The target is a winged helix-turn-helix domain-containing protein from Klebsiella oxytoca.

Target sequence: MDAYNSNKDAEIYGYCIGENIEFRVCPPVLVNICTGRSIRLRPTMARLLGYFLQHARDKLISDSRIVSDVFEQYGLKCSQQRLWQAVRALKEVLSKCGFKREFIMRIRNSGFTLSDERVVTLFLRDPFDNQEG

Starting antibody Fv, numbered sequentially along each chain: VH: EVQLVESGGGLIQPGGSLRLSCSASEFTLSDYAMTWVRQAPGKGLEWVSIIYPGGITFYADSVKGRFSISRDDSRNTLYLQMNSLRAEDTAVYYCARDLYKGKEVVLFVALDIWGQGTMVTVSS VL: QSALTQPPSASGSPGQSVTISCTGTRSDVLFLNFVSWYQQHPGKAPKLIISEVKKRPSGVPARFSGSKSGNRASLTVSGLQTEDEADYYCSSNPSPFKGIVFGTGTKVTVL

Co-folded model of the target and the binder:
Amino acid sequence: MDAYNSNKDAEIYGYCIGENIEFRVCPPVLVNICTGRSIRLRPTMARLLGYFLQHARDKLISDSRIVSDVFEQYGLKCSQQRLWQAVRALKEVLSKCGFKREFIMRIRNSGFTLSDERVVTLFLRDPFDNQEG
Amino acid sequence: EVQLVESGGGLIQPGGSLRLSCSASEFTLSDYAMTWVRQAPGKGLEWVSIIYPGGITFYADSVKGRFSISRDDSRNTLYLQMNSLRAEDTAVYYCARDLYKGKEVVLFVALDIWGQGTMVTVSS
Amino acid sequence: QSALTQPPSASGSPGQSVTISCTGTRSDVLFLNFVSWYQQHPGKAPKLIISEVKKRPSGVPARFSGSKSGNRASLTVSGLQTEDEADYYCSSNPSPFKGIVFGTGTKVTVL
């Protein structure tokens, strides 16, 4: 994947996580495809999960980048404690949806990393892009 | 002409194995999501498997663990390895191309190029 | 995801219009925004005639049109011709885990 998408020929629809979890970004919904369980996510939690998934291949997703890109850019203050609470809440929602394996892992004094769980980005074409043809 | 041609169908006993091939002409197969779709005699269309440009695959529940989709980019050919065949696998097997050209896994699929199909009969 | 439900048959005289429905569950509303339609003559491979609800590929006659409302997509063949006698299938792709879901199929007969 390019470090920067040079045009918007495709928008992210969501992500497949492992074998049975789908995260849709608009509206933000976490769905277990096997059980049919679905959980609507509040905006900040949806941004947090999306941020982790966009950076799933990074060795480190730093605390400061999460605070900046998920919280402060949207006008929210984020202490270290608030970040930890948000990640804990996200882990609880993943578990409630049926994802029981360790996914988001703490890197001491630095940030987080994701496990080697399969993460597939799902794209939605602009329905009117390349319509002829 | 842009074209897909299947081969490798035939008569096989239950429990046997068979490999289908699908040769692509005048387009690079690895730029597109490629599918296998089957149709039992007198029945409707049933999706079997898909392979995306990056090599990511998905399978219908009815074939998962028994069938394997793959491609050989140097030969511009798609394959379906079918193991542990059952009578209910009897069908015409089509390969088909998704119209979207790109490396992304795109959710919505529309199959714009189809092969002529190859018949697989699983009978004792 | 259940199969997409279509009427088993539809018929019309030459020059008339025939509309075929493709009905999903209420959870399929978004996925039917990208419904495709295929035409299949006996002994032949399916042919894509509509993608993304209403887009016609090059070479498909303008008498074929598509629409969607809620969990129902529709294919309309206006100005029905004898060569339009075929089986018609809708499809959607609700999740990569579930793959491509085809409708139950509709046999169109030209009287």

All structures and binding outcomes here are computational estimates, and none has been measured.

Can I order heavy-chain E104→H without worrying about losing binding?

Prediction: Yes, binding should improve. This CDR-H3 residue rests against the target's F123 both before and after the mutation. A histidine ring may suit that aromatic neighbour better than a negatively charged carboxylate does. Light-chain K54 loses touch with the target's F128, but the design still comes out ahead and becomes the current lead.

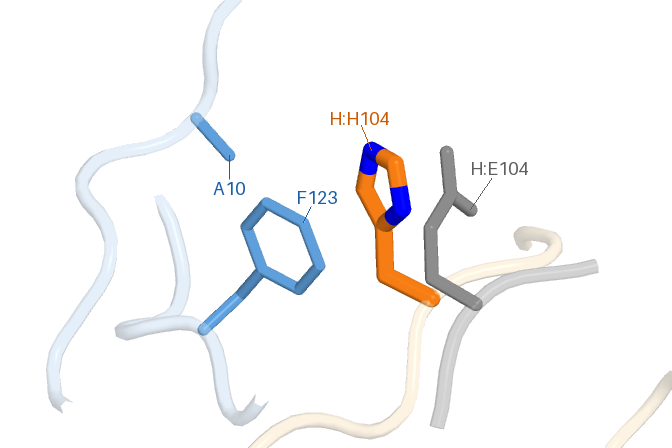
Heavy-chain E104→H near the target's A10 and F123, with the old side chain gray, the new one orange and target residues blue. Dashes in these pictures mark polar contacts in a single prediction; the text counts only contacts that most of the models share.

Suppose heavy-chain V105→M were introduced into the current lead. What would happen to its binding?

Prediction: It would probably weaken a great deal. In CDR-H3, V105 lies against the target's V120 and forms a backbone-to-backbone hydrogen bond with its F123. Methionine keeps both and also reaches the target's L122, but the binder shifts its position. Valine is compact and favors an extended backbone, so the longer, more flexible chain may fit this spot poorly despite touching more. V105 stays.

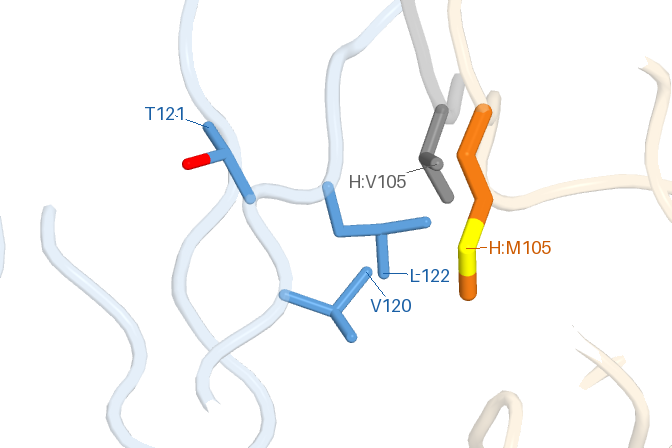
Heavy-chain V105→M with the target's V120, T121 and L122.

Does light-chain F97→T leave the target bound more firmly than the current lead does?

Prediction: No, less firmly. The CDR-L3 phenylalanine spreads across the target's C16, G18, E19, N20, I21 and I33, and threonine retains only E19 and I33. The binder also shifts, and light-chain L30 comes away from the target's Y13. A small polar side chain apparently cannot cover the surface that the ring does, so F97 is kept.

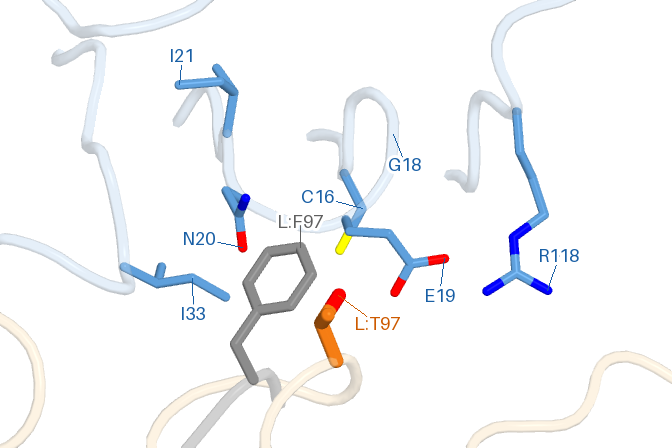
Light-chain F97→T with the target's C16, G18 to I21, I33 and R118.

Is light-chain K98→L safe to order, as far as binding goes?

Prediction: Yes, binding should improve. Lysine and leucine at this CDR-L3 position both lean on the target's I33. The partner is hydrophobic, so leucine plausibly offers a better-matched surface without bringing a charge along. This design, carrying heavy-chain H104 and light-chain L98, becomes the current lead.

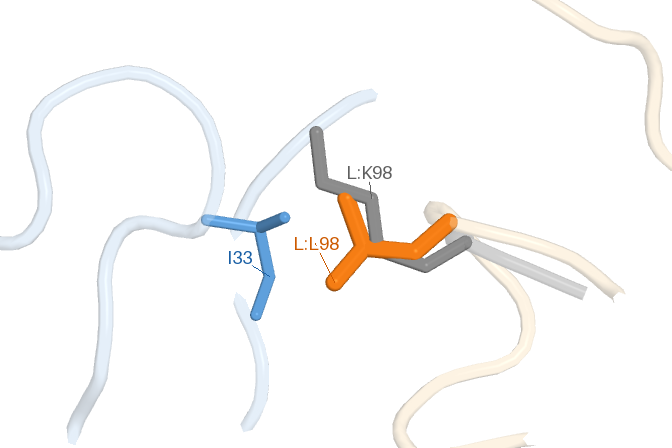
Light-chain K98→L beside the target's I33.

Suppose we introduce light-chain F97→K. What happens to binding?

Prediction: It would probably weaken sharply. Lysine hydrogen-bonds to the backbone of the target's E19 and still touches I33, but gives up the ring's contacts with C16, G18, N20 and I21. Elsewhere, the backbone of light-chain V29 gains a hydrogen bond to the target's R24, while heavy-chain F58 leaves the target's C16. As with threonine, the likely problem is the loss of broad, flat coverage, which the new hydrogen bonds do not repay. The current lead stands.

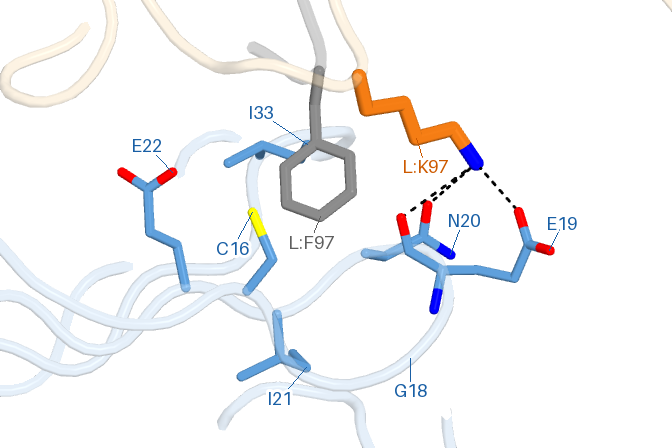
Light-chain F97→K with the target's C16, G18 to E22 and I33.

I'm curious whether light-chain L98→Y holds the target more firmly than the current lead does. Does it?

Prediction: No, far less firmly. Tyrosine meets the target's I33 just as leucine does, so the contacts alone do not explain the drop. Taking lysine, leucine and tyrosine together, we might infer that this position prefers a medium-sized aliphatic group to either a charge or a bulky ring. L98 remains.

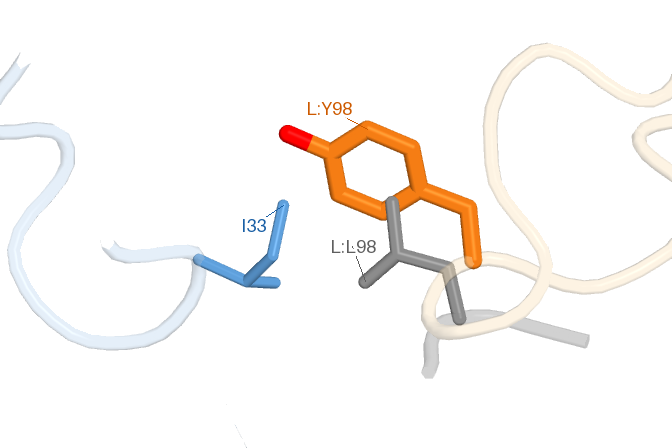
Light-chain L98→Y beside the target's I33.

Can I order heavy-chain L107→E without fear of losing binding?

Prediction: No, binding likely drops steeply. In CDR-H3, L107 sits against the target's Y13 and pairs its backbone with that of the target's F123. With glutamate, the modelling finds no reliable arrangement for the complex, so we cannot say which contacts survive. A reasonable guess is that a charge is costly where leucine covers an aromatic side chain. The mutation is not carried forward.

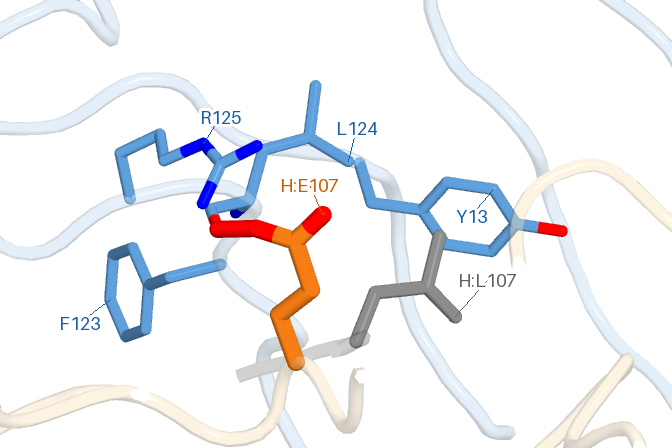
Heavy-chain L107→E with the target's Y13, F123, L124 and R125.

Suppose heavy-chain Y100→H went into the current lead. How would binding respond?

Prediction: It would likely improve. Y100 touches the target's R125 in the starting design, but has no persistent target contact in the current lead, and neither does histidine. What changes is farther along CDR-H3, where heavy-chain F108 gains a backbone-to-backbone hydrogen bond with the target's L124. The effect may be indirect, with removal of the tyrosine letting the loop settle against the target. H100 joins the earlier two mutations in the new current lead.

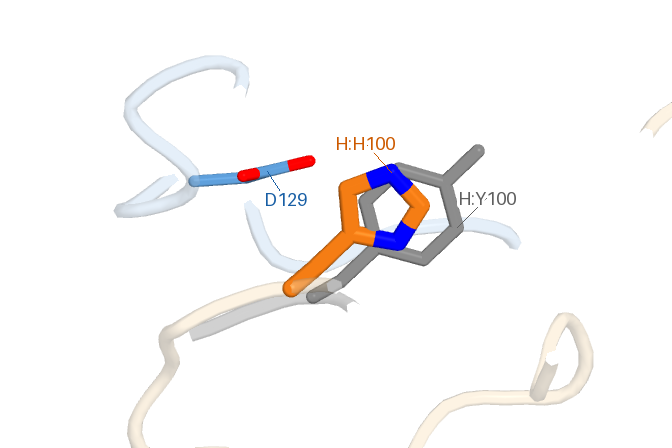
Heavy-chain Y100→H with the target's D129.

Would heavy-chain F108→E give a firmer hold on the target than the current lead has?

Prediction: No, about as firm. Glutamate preserves the backbone hydrogen bond with the target's L124 and the contact with its R125, and adds a salt bridge to that arginine. Heavy-chain L107 also picks up the target's L122. However, light-chain E52 loses its own salt bridge to R125, so the arginine seems merely to trade partners. The current lead keeps F108.

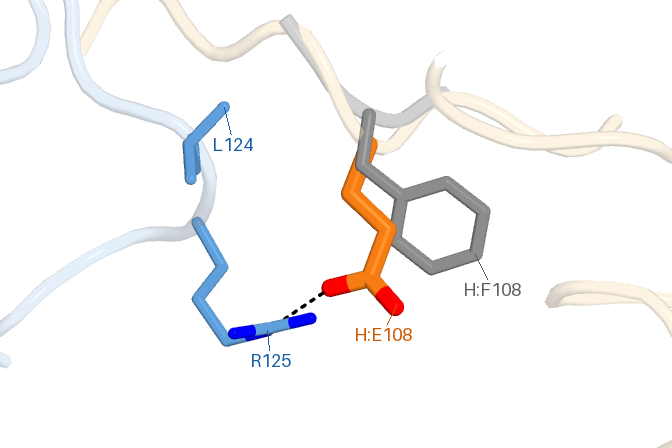
Heavy-chain F108→E with the target's L124 and R125.

Can I order heavy-chain L107→Q and count on keeping the binding?

Prediction: No, binding likely drops. Glutamine still lies against the target's Y13 and L124 and keeps the backbone bond to F123, but loses the one that leucine now makes to L124. Heavy-chain V105 gains a contact with the target's L122, evidently too little to compensate. Neutral glutamine does less harm than charged glutamate, which fits a site that prefers a hydrophobic side chain. L107 stays.

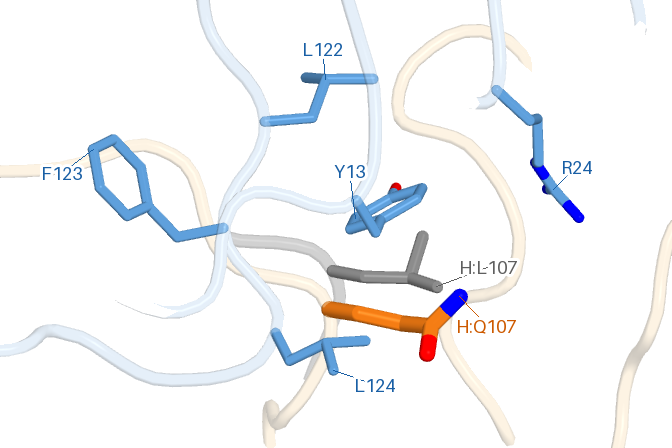
Heavy-chain L107→Q with the target's Y13, R24 and L122 to L124.

Suppose we make heavy-chain H100→K. What becomes of binding?

Prediction: Probably little change at all. Where histidine has no lasting contact, lysine reaches the target's D129 and forms a salt bridge. That aspartate lies in a loop near the end of the chain, where water and flexibility may leave an ion pair worth little. Lysine's matching histidine also suggests that the earlier gain came mainly from removing tyrosine. H100 is retained.

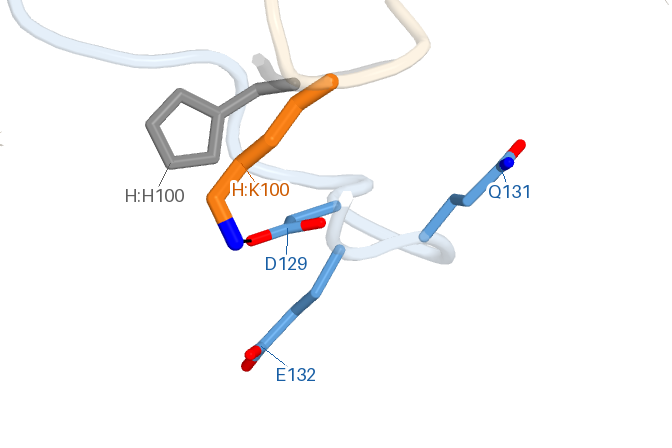
Heavy-chain H100→K with the target's D129, Q131 and E132.

What about light-chain F31→Y: is the target bound more firmly than by the current lead?

Prediction: No, just as firmly. This CDR-L1 phenylalanine only grazes the target's R24, and tyrosine makes no consistent contact with the target. The position appears peripheral, with no partner for the added hydroxyl. The current lead is unchanged.

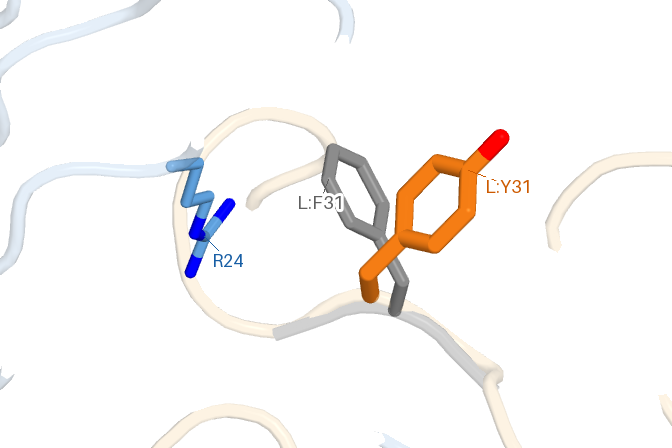
Light-chain F31→Y near the target's R24.

Now that the current lead also carries light-chain L98 and heavy-chain H100, can I order heavy-chain V105→M without worrying about binding?

Prediction: No, binding likely falls a long way again. Methionine once more keeps valine's contacts with the target's V120 and F123 and adds L122. This time heavy-chain L107 trades its side-chain contact with the target's L124 for L122, and heavy-chain F108 loses its backbone bond to L124. The same result in two backgrounds suggests that the longer side chain disturbs how CDR-H3 lies along the target. V105 is kept.

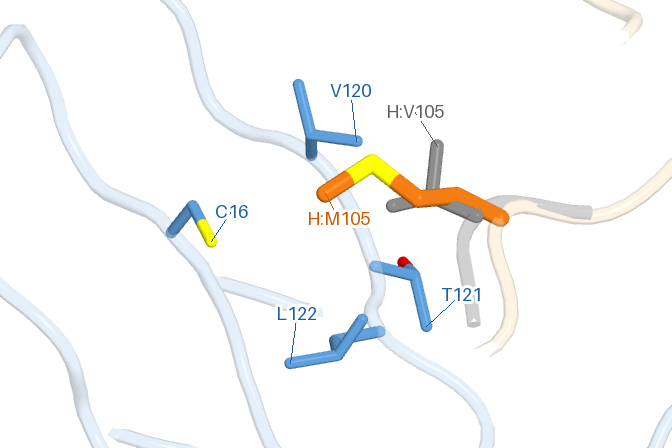
Heavy-chain V105→M with the target's C16 and V120 to L122.

Suppose light-chain P96→N were introduced. What would that do to binding?

Prediction: It would probably weaken greatly. The CDR-L3 proline nestles against the target's C16 and L122, whereas asparagine only brushes its R24 and I33. The binder moves, and although light-chain L30 gains a contact with the target's L124, heavy-chain L107 loses its side-chain contact there and F108 its backbone bond. The hydrogen bond from light-chain S95 to the target's E22 also goes. Proline probably both fills a nonpolar spot and holds the loop in shape, and it stays.

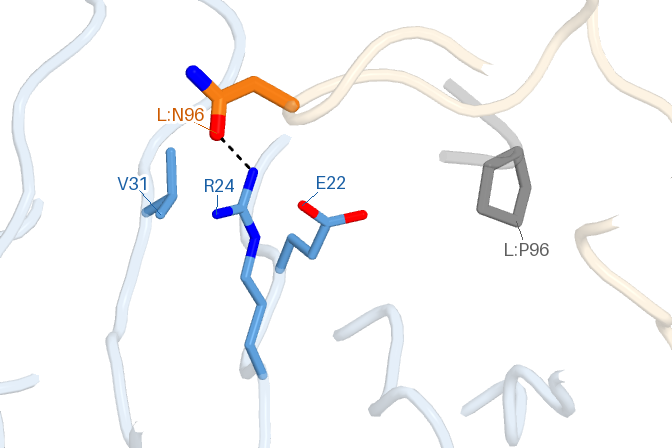
Light-chain P96→N with the target's E22, R24 and V31, the old binder overlaid on the new pose.

The best design overall carries heavy-chain E104→H and Y100→H with light-chain K98→L. It is predicted to bind far better than the starting antibody, and its interface is modelled with confidence.

Final sequence: VH: EVQLVESGGGLIQPGGSLRLSCSASEFTLSDYAMTWVRQAPGKGLEWVSIIYPGGITFYADSVKGRFSISRDDSRNTLYLQMNSLRAEDTAVYYCARDLHKGKHVVLFVALDIWGQGTMVTVSS VL: QSALTQPPSASGSPGQSVTISCTGTRSDVLFLNFVSWYQQHPGKAPKLIISEVKKRPSGVPARFSGSKSGNRASLTVSGLQTEDEADYYCSSNPSPFLGIVFGTGTKVTVL

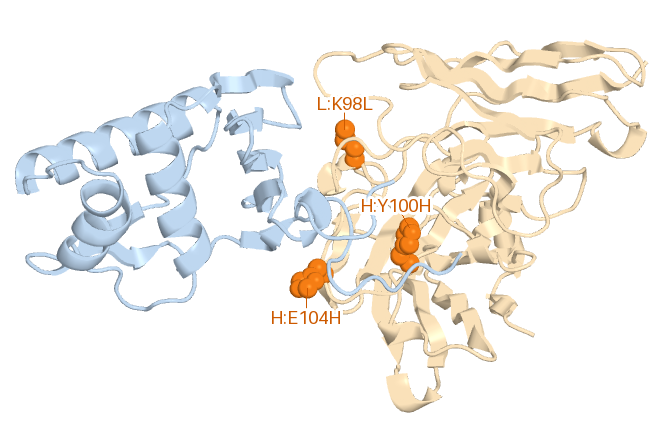
The whole final complex, with the target pale blue, the binder pale orange and the side chains that differ from the start as orange spheres.

So what does this target want from a binder? The predictions favor a CDR-H3 that runs along the target's V120 to D126, with heavy-chain residues 105, 107 and 108 bonding backbone to backbone with F123 and L124. They favor compact valine at heavy-chain 105, against the target's V120, and hydrophobic leucine at 107, against its Y13 and L124. Histidine is preferred to glutamate at heavy-chain 104, where in the final model it touches the target's F123 and P127 and hydrogen-bonds to D126. At heavy-chain 100, histidine beats tyrosine, and lysine does about as well as histidine.

In the light chain, the predictions favor a nonpolar run in CDR-L3: proline at 96 against the target's C16 and L122, a broad aromatic ring at 97 over C16, G18 to I21 and I33, and a medium-sized aliphatic residue at 98 beside I33.

They disfavor polar or charged replacements at heavy-chain 107 and light-chain 96 and 97, methionine at heavy-chain 105, and tyrosine at light-chain 98. New salt bridges to the target's R125 or D129 bring no predicted gain, so the better bet is close nonpolar fit with the backbone pairing left intact.